Recognizing a HicB-like antitoxin with a minibinder

A site built from both strand and helix asks a partner to align backbone hydrogen bonds, cover nonpolar side chains and accommodate nearby charges, all in one pose. Here the site belongs to a HicB-like antitoxin domain-containing protein from Blautia obeum, and the partner is a 94-residue minibinder. All structures and binding outcomes below are computational estimates, and none has been measured.

Target sequence: MNYCIVMKYSAKGNCYIVTVPDLPGCMADERTPNEAFENVKNVIQEWIDTAKTAGREVPEPSFGQDNF

Starting binder: SRKRVRIRLELIFFVRRRNEDGEETVEVVPVAEIEIVRIVPDDEEEVERVIDEALSEVFAAEYRMREEFEREEGVEVDEVLIIIPDIEEDDEDN

Here is the predicted structure of the unmutated complex.
Amino acid sequence: MNYCIVMKYSAKGNCYIVTVPDLPGCMADERTPNEAFENVKNVIQEWIDTAKTAGREVPEPSFGQDNF
Amino acid sequence: SRKRVRIRLELIFFVRRRNEDGEETVEVVPVAEIEIVRIVPDDEEEVERVIDEALSEVFAAEYRMREEFEREEGVEVDEVLIIIPDIEEDDEDN
Repeated sequence: MNYCIVMKYSAKGNCYIVTVPDLPGCMADERTPNEAFENVKNVIQEWIDTAKTAGREVPEPSFGQDNF
Repeated sequence: SRKRVRIRLELIFFVRRRNEDGEETVEVVPVAEIEIVRIVPDDEEEVERVIDEALSEVFAAEYRMREEFEREEGVEVDEVLIIIPDIEEDDEDN
């Protein structure tokens, strides 16, 4: 998996929210970071499949890829 | 054959502080840059398993680091960002 993943823990909400900067609207949230990470992997694939079915371009991974 | 799995992460705490005037401010504290490298059999299930294990270790470490930081600094960490720019798989022989 080549997309950058940003996971945010909020103490107030006691939850983990994962977003994918290169894929607008691609996100998952769960009470544990492991579950959030697993969910977002599935959501990424669903996002890509939906974009292809709609004839839309799938953005290439670009966020955080330079020299990292 | 074998694969090299490399996981890079950044860990950032967002810390709420109250100054002498009673105003709250948010301090952004870059805590760690973590790199995990594992050599595994060239098998998709093994690669996925190792990635899950490595991330689970990081998540557990983050929890402990956050508790220790709060105790030592006398503050509360409101939010944590864990940034995973890329998870790379390379052939070991390369």

In the starting model, the binder's third strand pairs with the target's backbone at I5, M7, Y9 and A11. Its first helix lies against the target's helical residues P33, N34, F37, E38 and K41, and its first strand reaches target F68. Each round mutates the reference, the best design so far, which at first is the starting binder. Mutations always refer to the binder.

1. I87K is predicted to diminish binding sharply. On the third strand, I87 only grazes target M1, N2 and F37, yet with lysine the complex cannot be modelled reliably. A charge may be unwelcome near this partly nonpolar patch, though such light contacts hardly explain so large a loss. The reference stands.

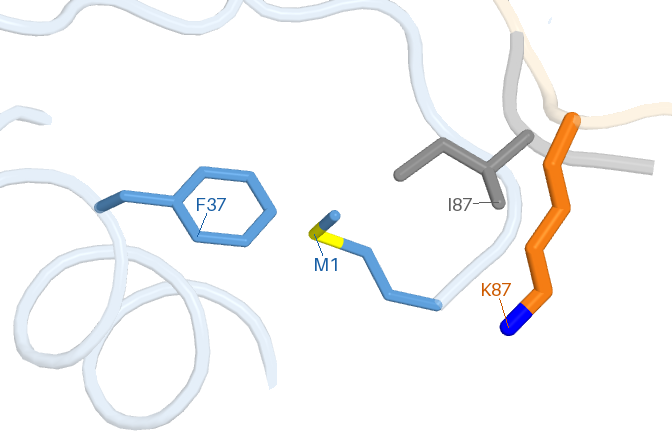
I87K beside target M1 and F37, with the old side chain in gray, the new one in orange and target residues in blue. In every panel, a dashed line is a polar contact in that particular model; the text goes by what most predictions agree on, which may be fewer bonds.

2. With L55V+D78L, predicted binding is far weaker, and both mutations are dropped. Helix residue L55 rests on target F37, while strand residue D78 forms a backbone hydrogen bond with target A11. Valine is shorter than leucine and less suited to a helix, so it may cover the ring poorly. The variant has no dependable pose, however, and either change could be responsible.

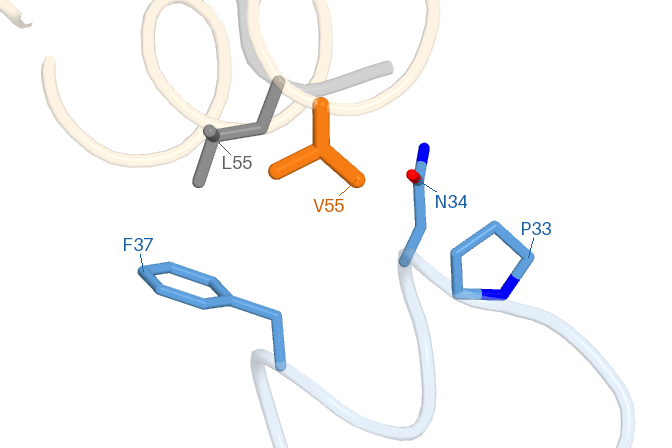
L55V with target P33, N34 and F37.

3. D52M+S56A+D78Q+I82Q underperforms badly in silico. In the helix, M52 lies against target N34, F37 and E38, avoiding aspartate's repulsion with E38 but giving up its salt bridge to K41. A56 lacks the hydroxyl that bonded to target N34. On the third strand, Q78 and Q82 lose the backbone bonds to target A11 and M7 and make only glancing contacts. The pose shifts: binder L81 and I83 now pair with target M7 and I5, but binder V80 and R66 lose their hold on Y9. The new contacts apparently fail to repay these losses, and the reference is unchanged.

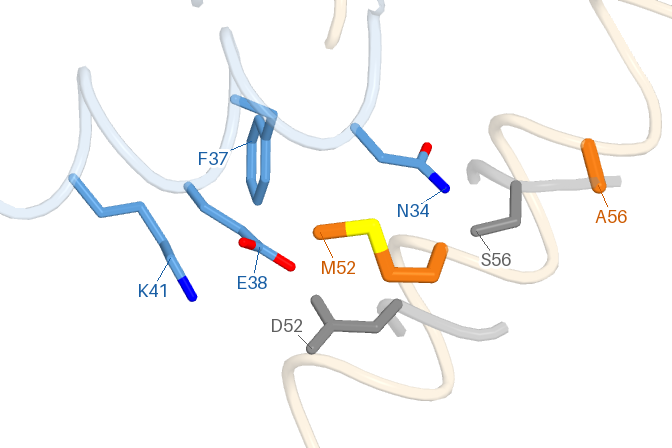
D52M and S56A with target N34, F37, E38 and K41.

4. E62K sends computed binding steeply down and is discarded. Helix residue E62 merely brushes target Y16, and the lysine variant yields no trustworthy complex. Charge reversal could disturb the local electrostatics, but the contacts offer no clear explanation.

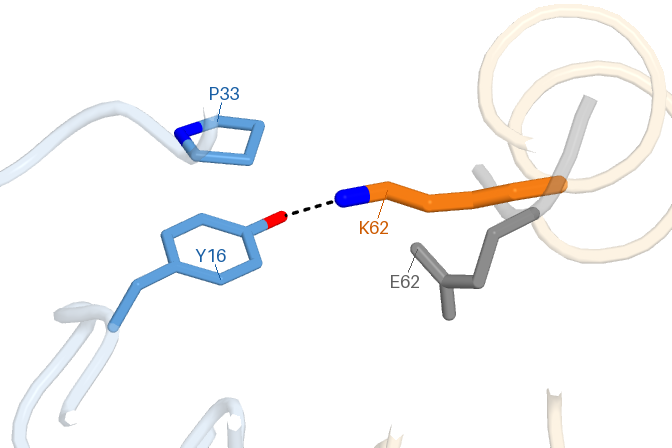
E62K near target Y16 and P33.

5. For D52H+S56N+I83E+E88D, predicted binding is much weaker. Histidine cannot reproduce the salt bridge from helix residue D52 to target K41, and asparagine changes the reach of the group bonding to target N34. On the third strand, I83E puts a charge where isoleucine skims target C4, I5 and V6, while E88 has no lasting contact to lose. Without a reliable pose these effects cannot be separated, and none of the mutations is kept.

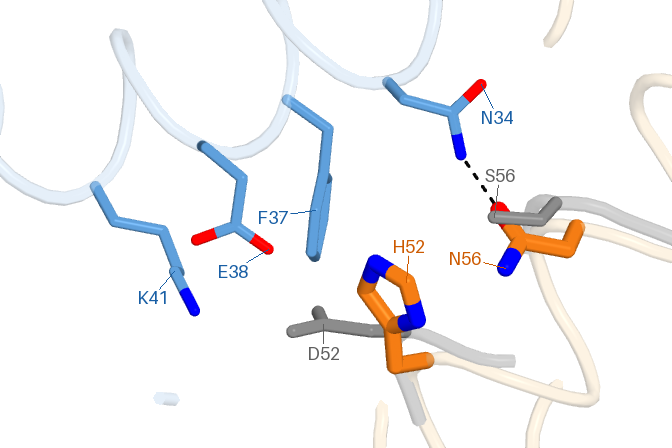
D52H and S56N with target N34, F37, E38 and K41.

6. E10D+S56K is predicted to diminish binding greatly, so the reference stays. First-strand E10 only grazes target F68, whereas helix residue S56 hydrogen-bonds to target N34. A long lysine may fit poorly where a small hydroxyl serves, although the variant's pose is too uncertain to show this, and E10D may contribute.

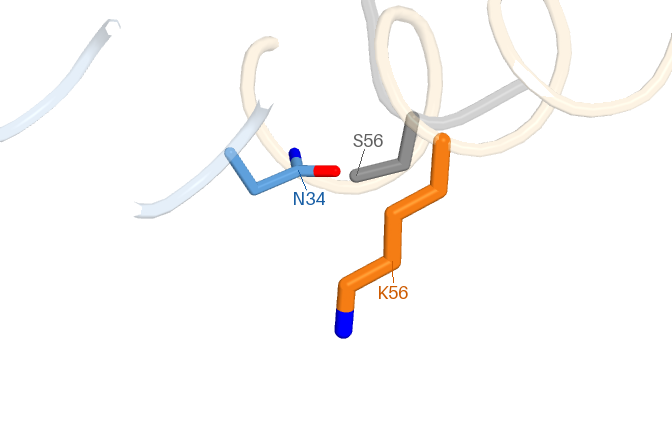
S56K beside target N34.

7. With F59I+I87V, computed binding falls a long way, and no credible pose emerges. From the helix, the F59 ring spans target M7, P33 and N34, touching both the strand and the helix of the site. Branched isoleucine probably cannot fill the same broad space, though the trimming of strand residue I87 clouds the attribution. Both mutations are set aside.

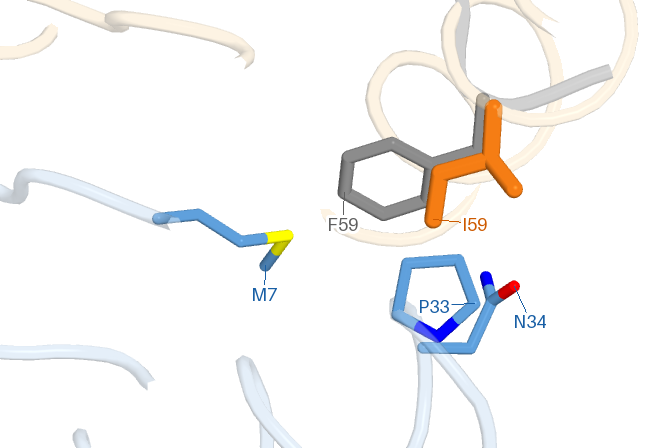
F59I with target M7, P33 and N34, the variant laid onto the earlier design's pose.

8. V80R underperforms by a wide margin in silico and is not retained. In the third strand, V80 pairs its backbone with target Y9 and leans its side chain on the same residue. Arginine could still make backbone bonds, but its long cationic side chain may sit badly near target Y9 and the positive K8. No convincing complex is available to check this.

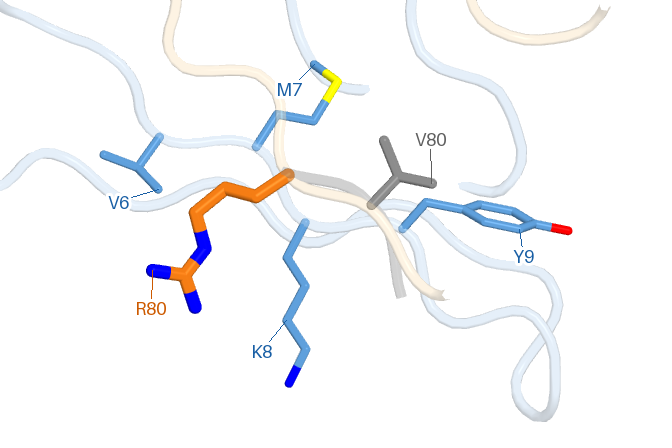
V80R with target V6, M7, K8 and Y9.

9. V80W+P85I leaves predicted binding far weaker. Both positions lie on the third strand, V80 against target Y9 and P85 against target F68. Tryptophan adds considerable bulk, while isoleucine releases proline's constraint on the backbone. The variant cannot be placed with confidence, neither change is isolated, and the reference holds.

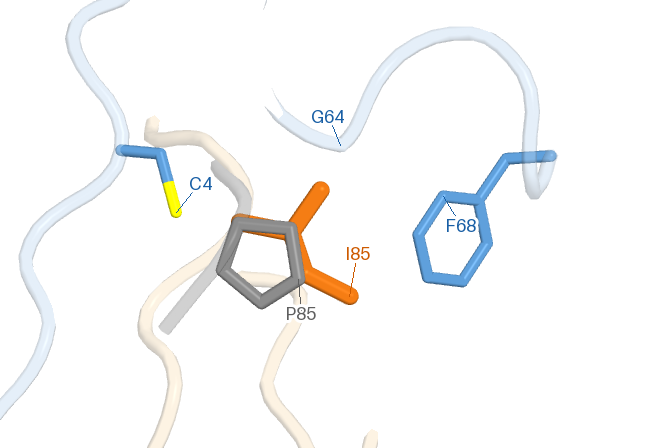
P85I with target C4, G64 and F68.

10. Computed binding goes down with D52Y+F59W. In the helix, Y52 rests on target N34, escaping the repulsion with E38 but forfeiting the K41 salt bridge. W59 keeps target M7 and P33 but loses N34. Binder V80 and I82 also lose their side-chain contacts with target Y9 and M7, suggesting that the larger rings ease the strand away from its partner. The pair is dropped.

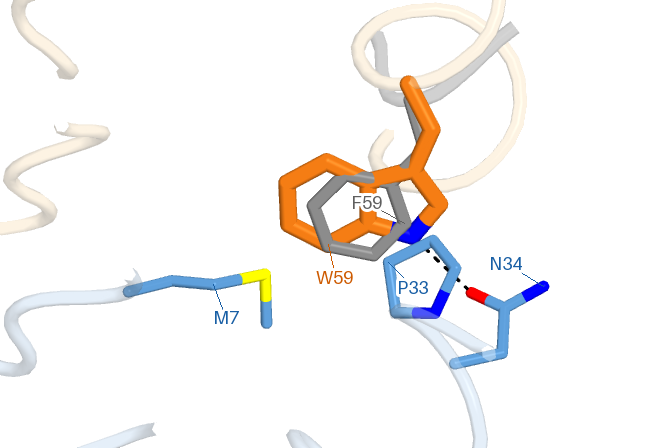
F59W with target M7, P33 and N34.

11. Y63K+I82K is predicted to boost binding and becomes the reference. Helix position 63 goes from no persistent contact to a light touch on target Y16. Strand position 82 gives up its backbone bond and nonpolar contact with target M7 and only brushes I5. Binder E79 takes over from V80 in pairing with target Y9, D78 trades its backbone pairing with target A11 for another hydrogen bond to that backbone, and E76 settles against A11.

The strand seems to have slipped by one residue, which would turn its side chains toward different neighbors and could spare K82 from burial against target M7. A similar slip accompanies I82Q in round 3, so slipping alone is no guarantee. Here, however, the helix keeps D52 and S56, and the strand stays paired with target Y9. Neither lysine can be credited separately.

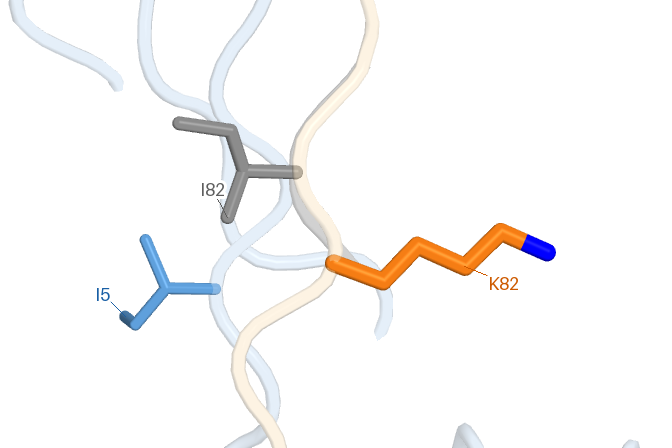
I82K near target I5, the old binder laid onto the new pose.

12. L55V+F59W+R66K+P85E is predicted to diminish binding severely. In the new reference, helix residues L55 and F59 both cover target F37, and R66 lies on target Y9 while hydrogen-bonding to Y16. Strand residue P85 now meets target N2 and Y3. The mutations resize both nonpolar helix residues, remove arginine's flat guanidinium group and add a charge to the strand. Any of these could matter, as no reliable pose remains, and all are discarded.

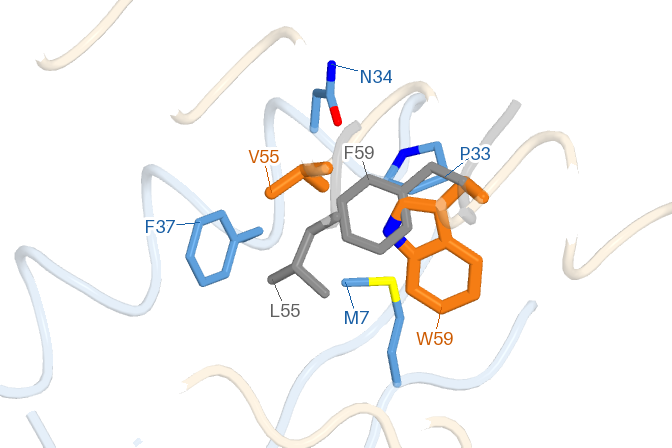
F59W and L55V with target M7, P33, N34 and F37.

13. With V80E+I84L, predicted binding is much weaker, and the reference is retained. On the third strand, V80 now touches target K8 and I84 touches target G64. Glutamate looks a reasonable neighbor for lysine, whereas leucine lacks the beta branching that suits isoleucine to a strand. That casts some suspicion on I84L, but the complex is too uncertain to settle the matter.

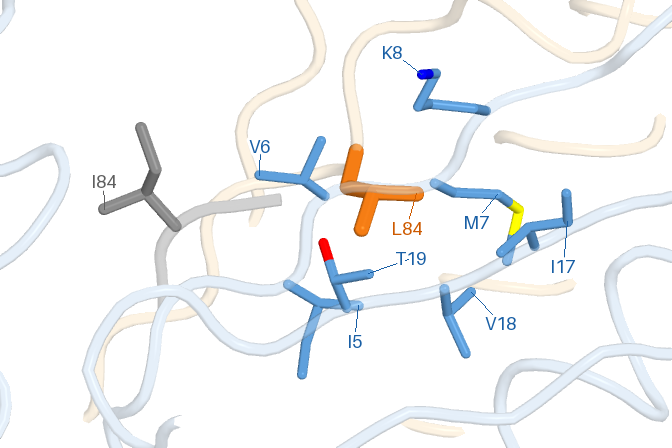
I84L with target I5, V6, M7, K8, I17, V18 and T19, the variant laid onto the earlier design's pose.

14. E79Q underperforms heavily in silico and is left behind. Strand residue E79 pairs with and rests against target Y9, whereas Q79 only skims target M7, K8 and Y9. Binder E76 also leaves target A11. This end of the strand appears to loosen, although the amide has nearly the shape of the acid and leaves the backbone chemistry intact.

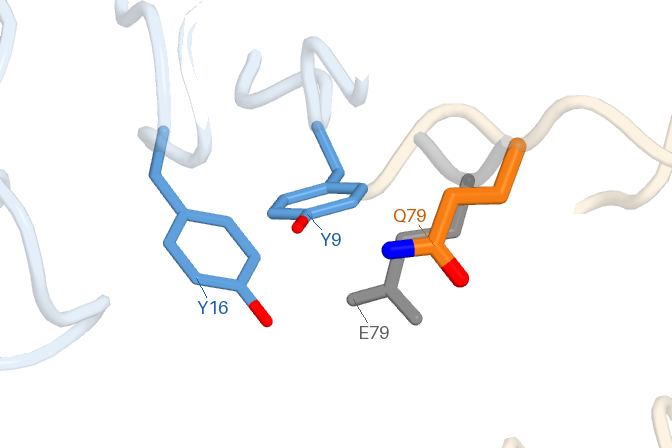
E79Q with target Y9 and Y16.

15. Computed binding drops sharply with E10K, which is not adopted. First-strand E10 has no steady partner, while K10 lies against target F68, a reasonable place for a cation with a long aliphatic stem. However, binder E76 loses target A11 and binder I87 loses target N2. These distant losses may outweigh the gain, but the contacts do not show how they arise.

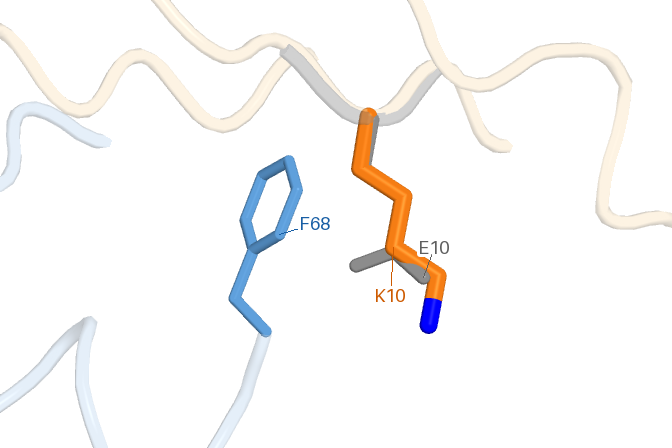
E10K beside target F68.

16. E10K+E62F+E79Q+V80E outperforms the reference in silico and replaces it. K10 again meets target F68 and binder E76 again leaves A11, but this time Q79 keeps both the backbone bond and the side-chain contact with target Y9. Next along the strand, E80 reaches target V6 as well as K8. Helix residue F62 has no lasting target contact, giving up the light touch on Y16.

E10K and E79Q each lower predicted binding alone, so their effects depend on context. One possibility is that E80 restores, near target K8, the negative charge removed from position 79 and so steadies the strand. An indirect role for F62 cannot be excluded.

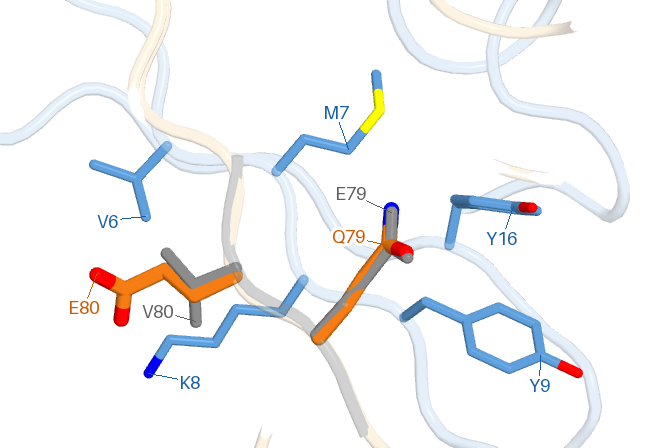
E79Q and V80E with target V6, M7, K8, Y9 and Y16.

17. With P85I, predicted binding is stronger, and the mutation is carried forward. This third-strand position leaves target N2 and Y3 for F37, adding a nonpolar side chain to the ring already covered by the binder's helix. Binder K82 gains contacts with target C4, F63 and F68, while I84 leaves target G64. Isoleucine also suits an extended backbone better than proline, which may help the strand settle. In round 9 the same mutation comes with V80W and precedes the strand's slip, and either difference could account for the contrast.

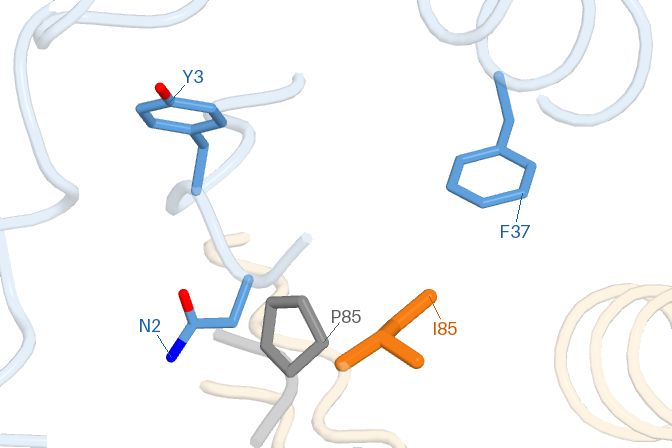
P85I with target N2, Y3 and F37.

The best design overall is the product of round 17, carrying E10K+E62F+Y63K+E79Q+V80E+I82K+P85I. Its interface is modelled with confidence, and its predicted binding is far stronger than that of the starting binder.

Final binder: SRKRVRIRLKLIFFVRRRNEDGEETVEVVPVAEIEIVRIVPDDEEEVERVIDEALSEVFAAFKRMREEFEREEGVEVDQELKIIIDIEEDDEDN

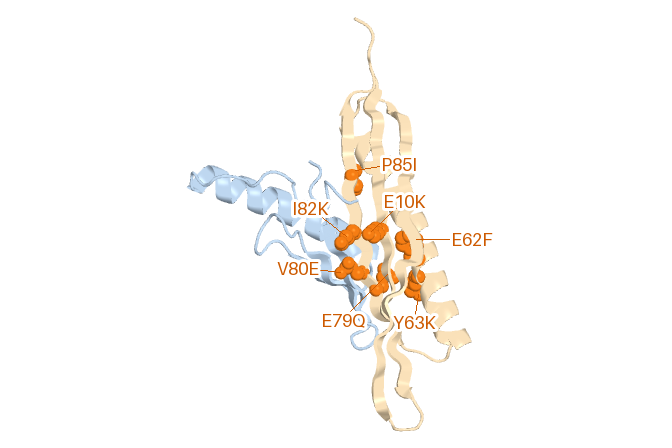
The whole final complex, with the target in pale blue, the binder in pale orange and side chains that differ from the start as orange spheres.

For this target, the predictions favor a paired strand supported by a closely fitting helix. Binder positions 79, 81 and 83 bond to the backbone of target Y9, M7 and I5, flanked by hydrogen bonds from binder D78 to target A11 and from binder D86 to target N2. Target F37 takes aliphatic side chains at binder positions 51, 55 and 85, together with phenylalanine at 59, which also covers target M7, P33 and N34. Target F68 is covered by binder I84 and the long side chains of R8, K10 and K82.

The favored polar groups are acids at binder positions 48 and 52 for target K41, despite the nearby E38, a small hydroxyl at 56 for target N34, and arginine at 66 for target Y9 and Y16. The predictions argue against lysine at 62 or 87, against arginine at 80 in the original strand alignment, and against E10K or E79Q alone. Every variant that replaces D52, L55, S56 or F59 also has weaker predicted binding, though always in company with other mutations. Strand side chains are best chosen together, because their neighbors on the target depend on how the backbones align.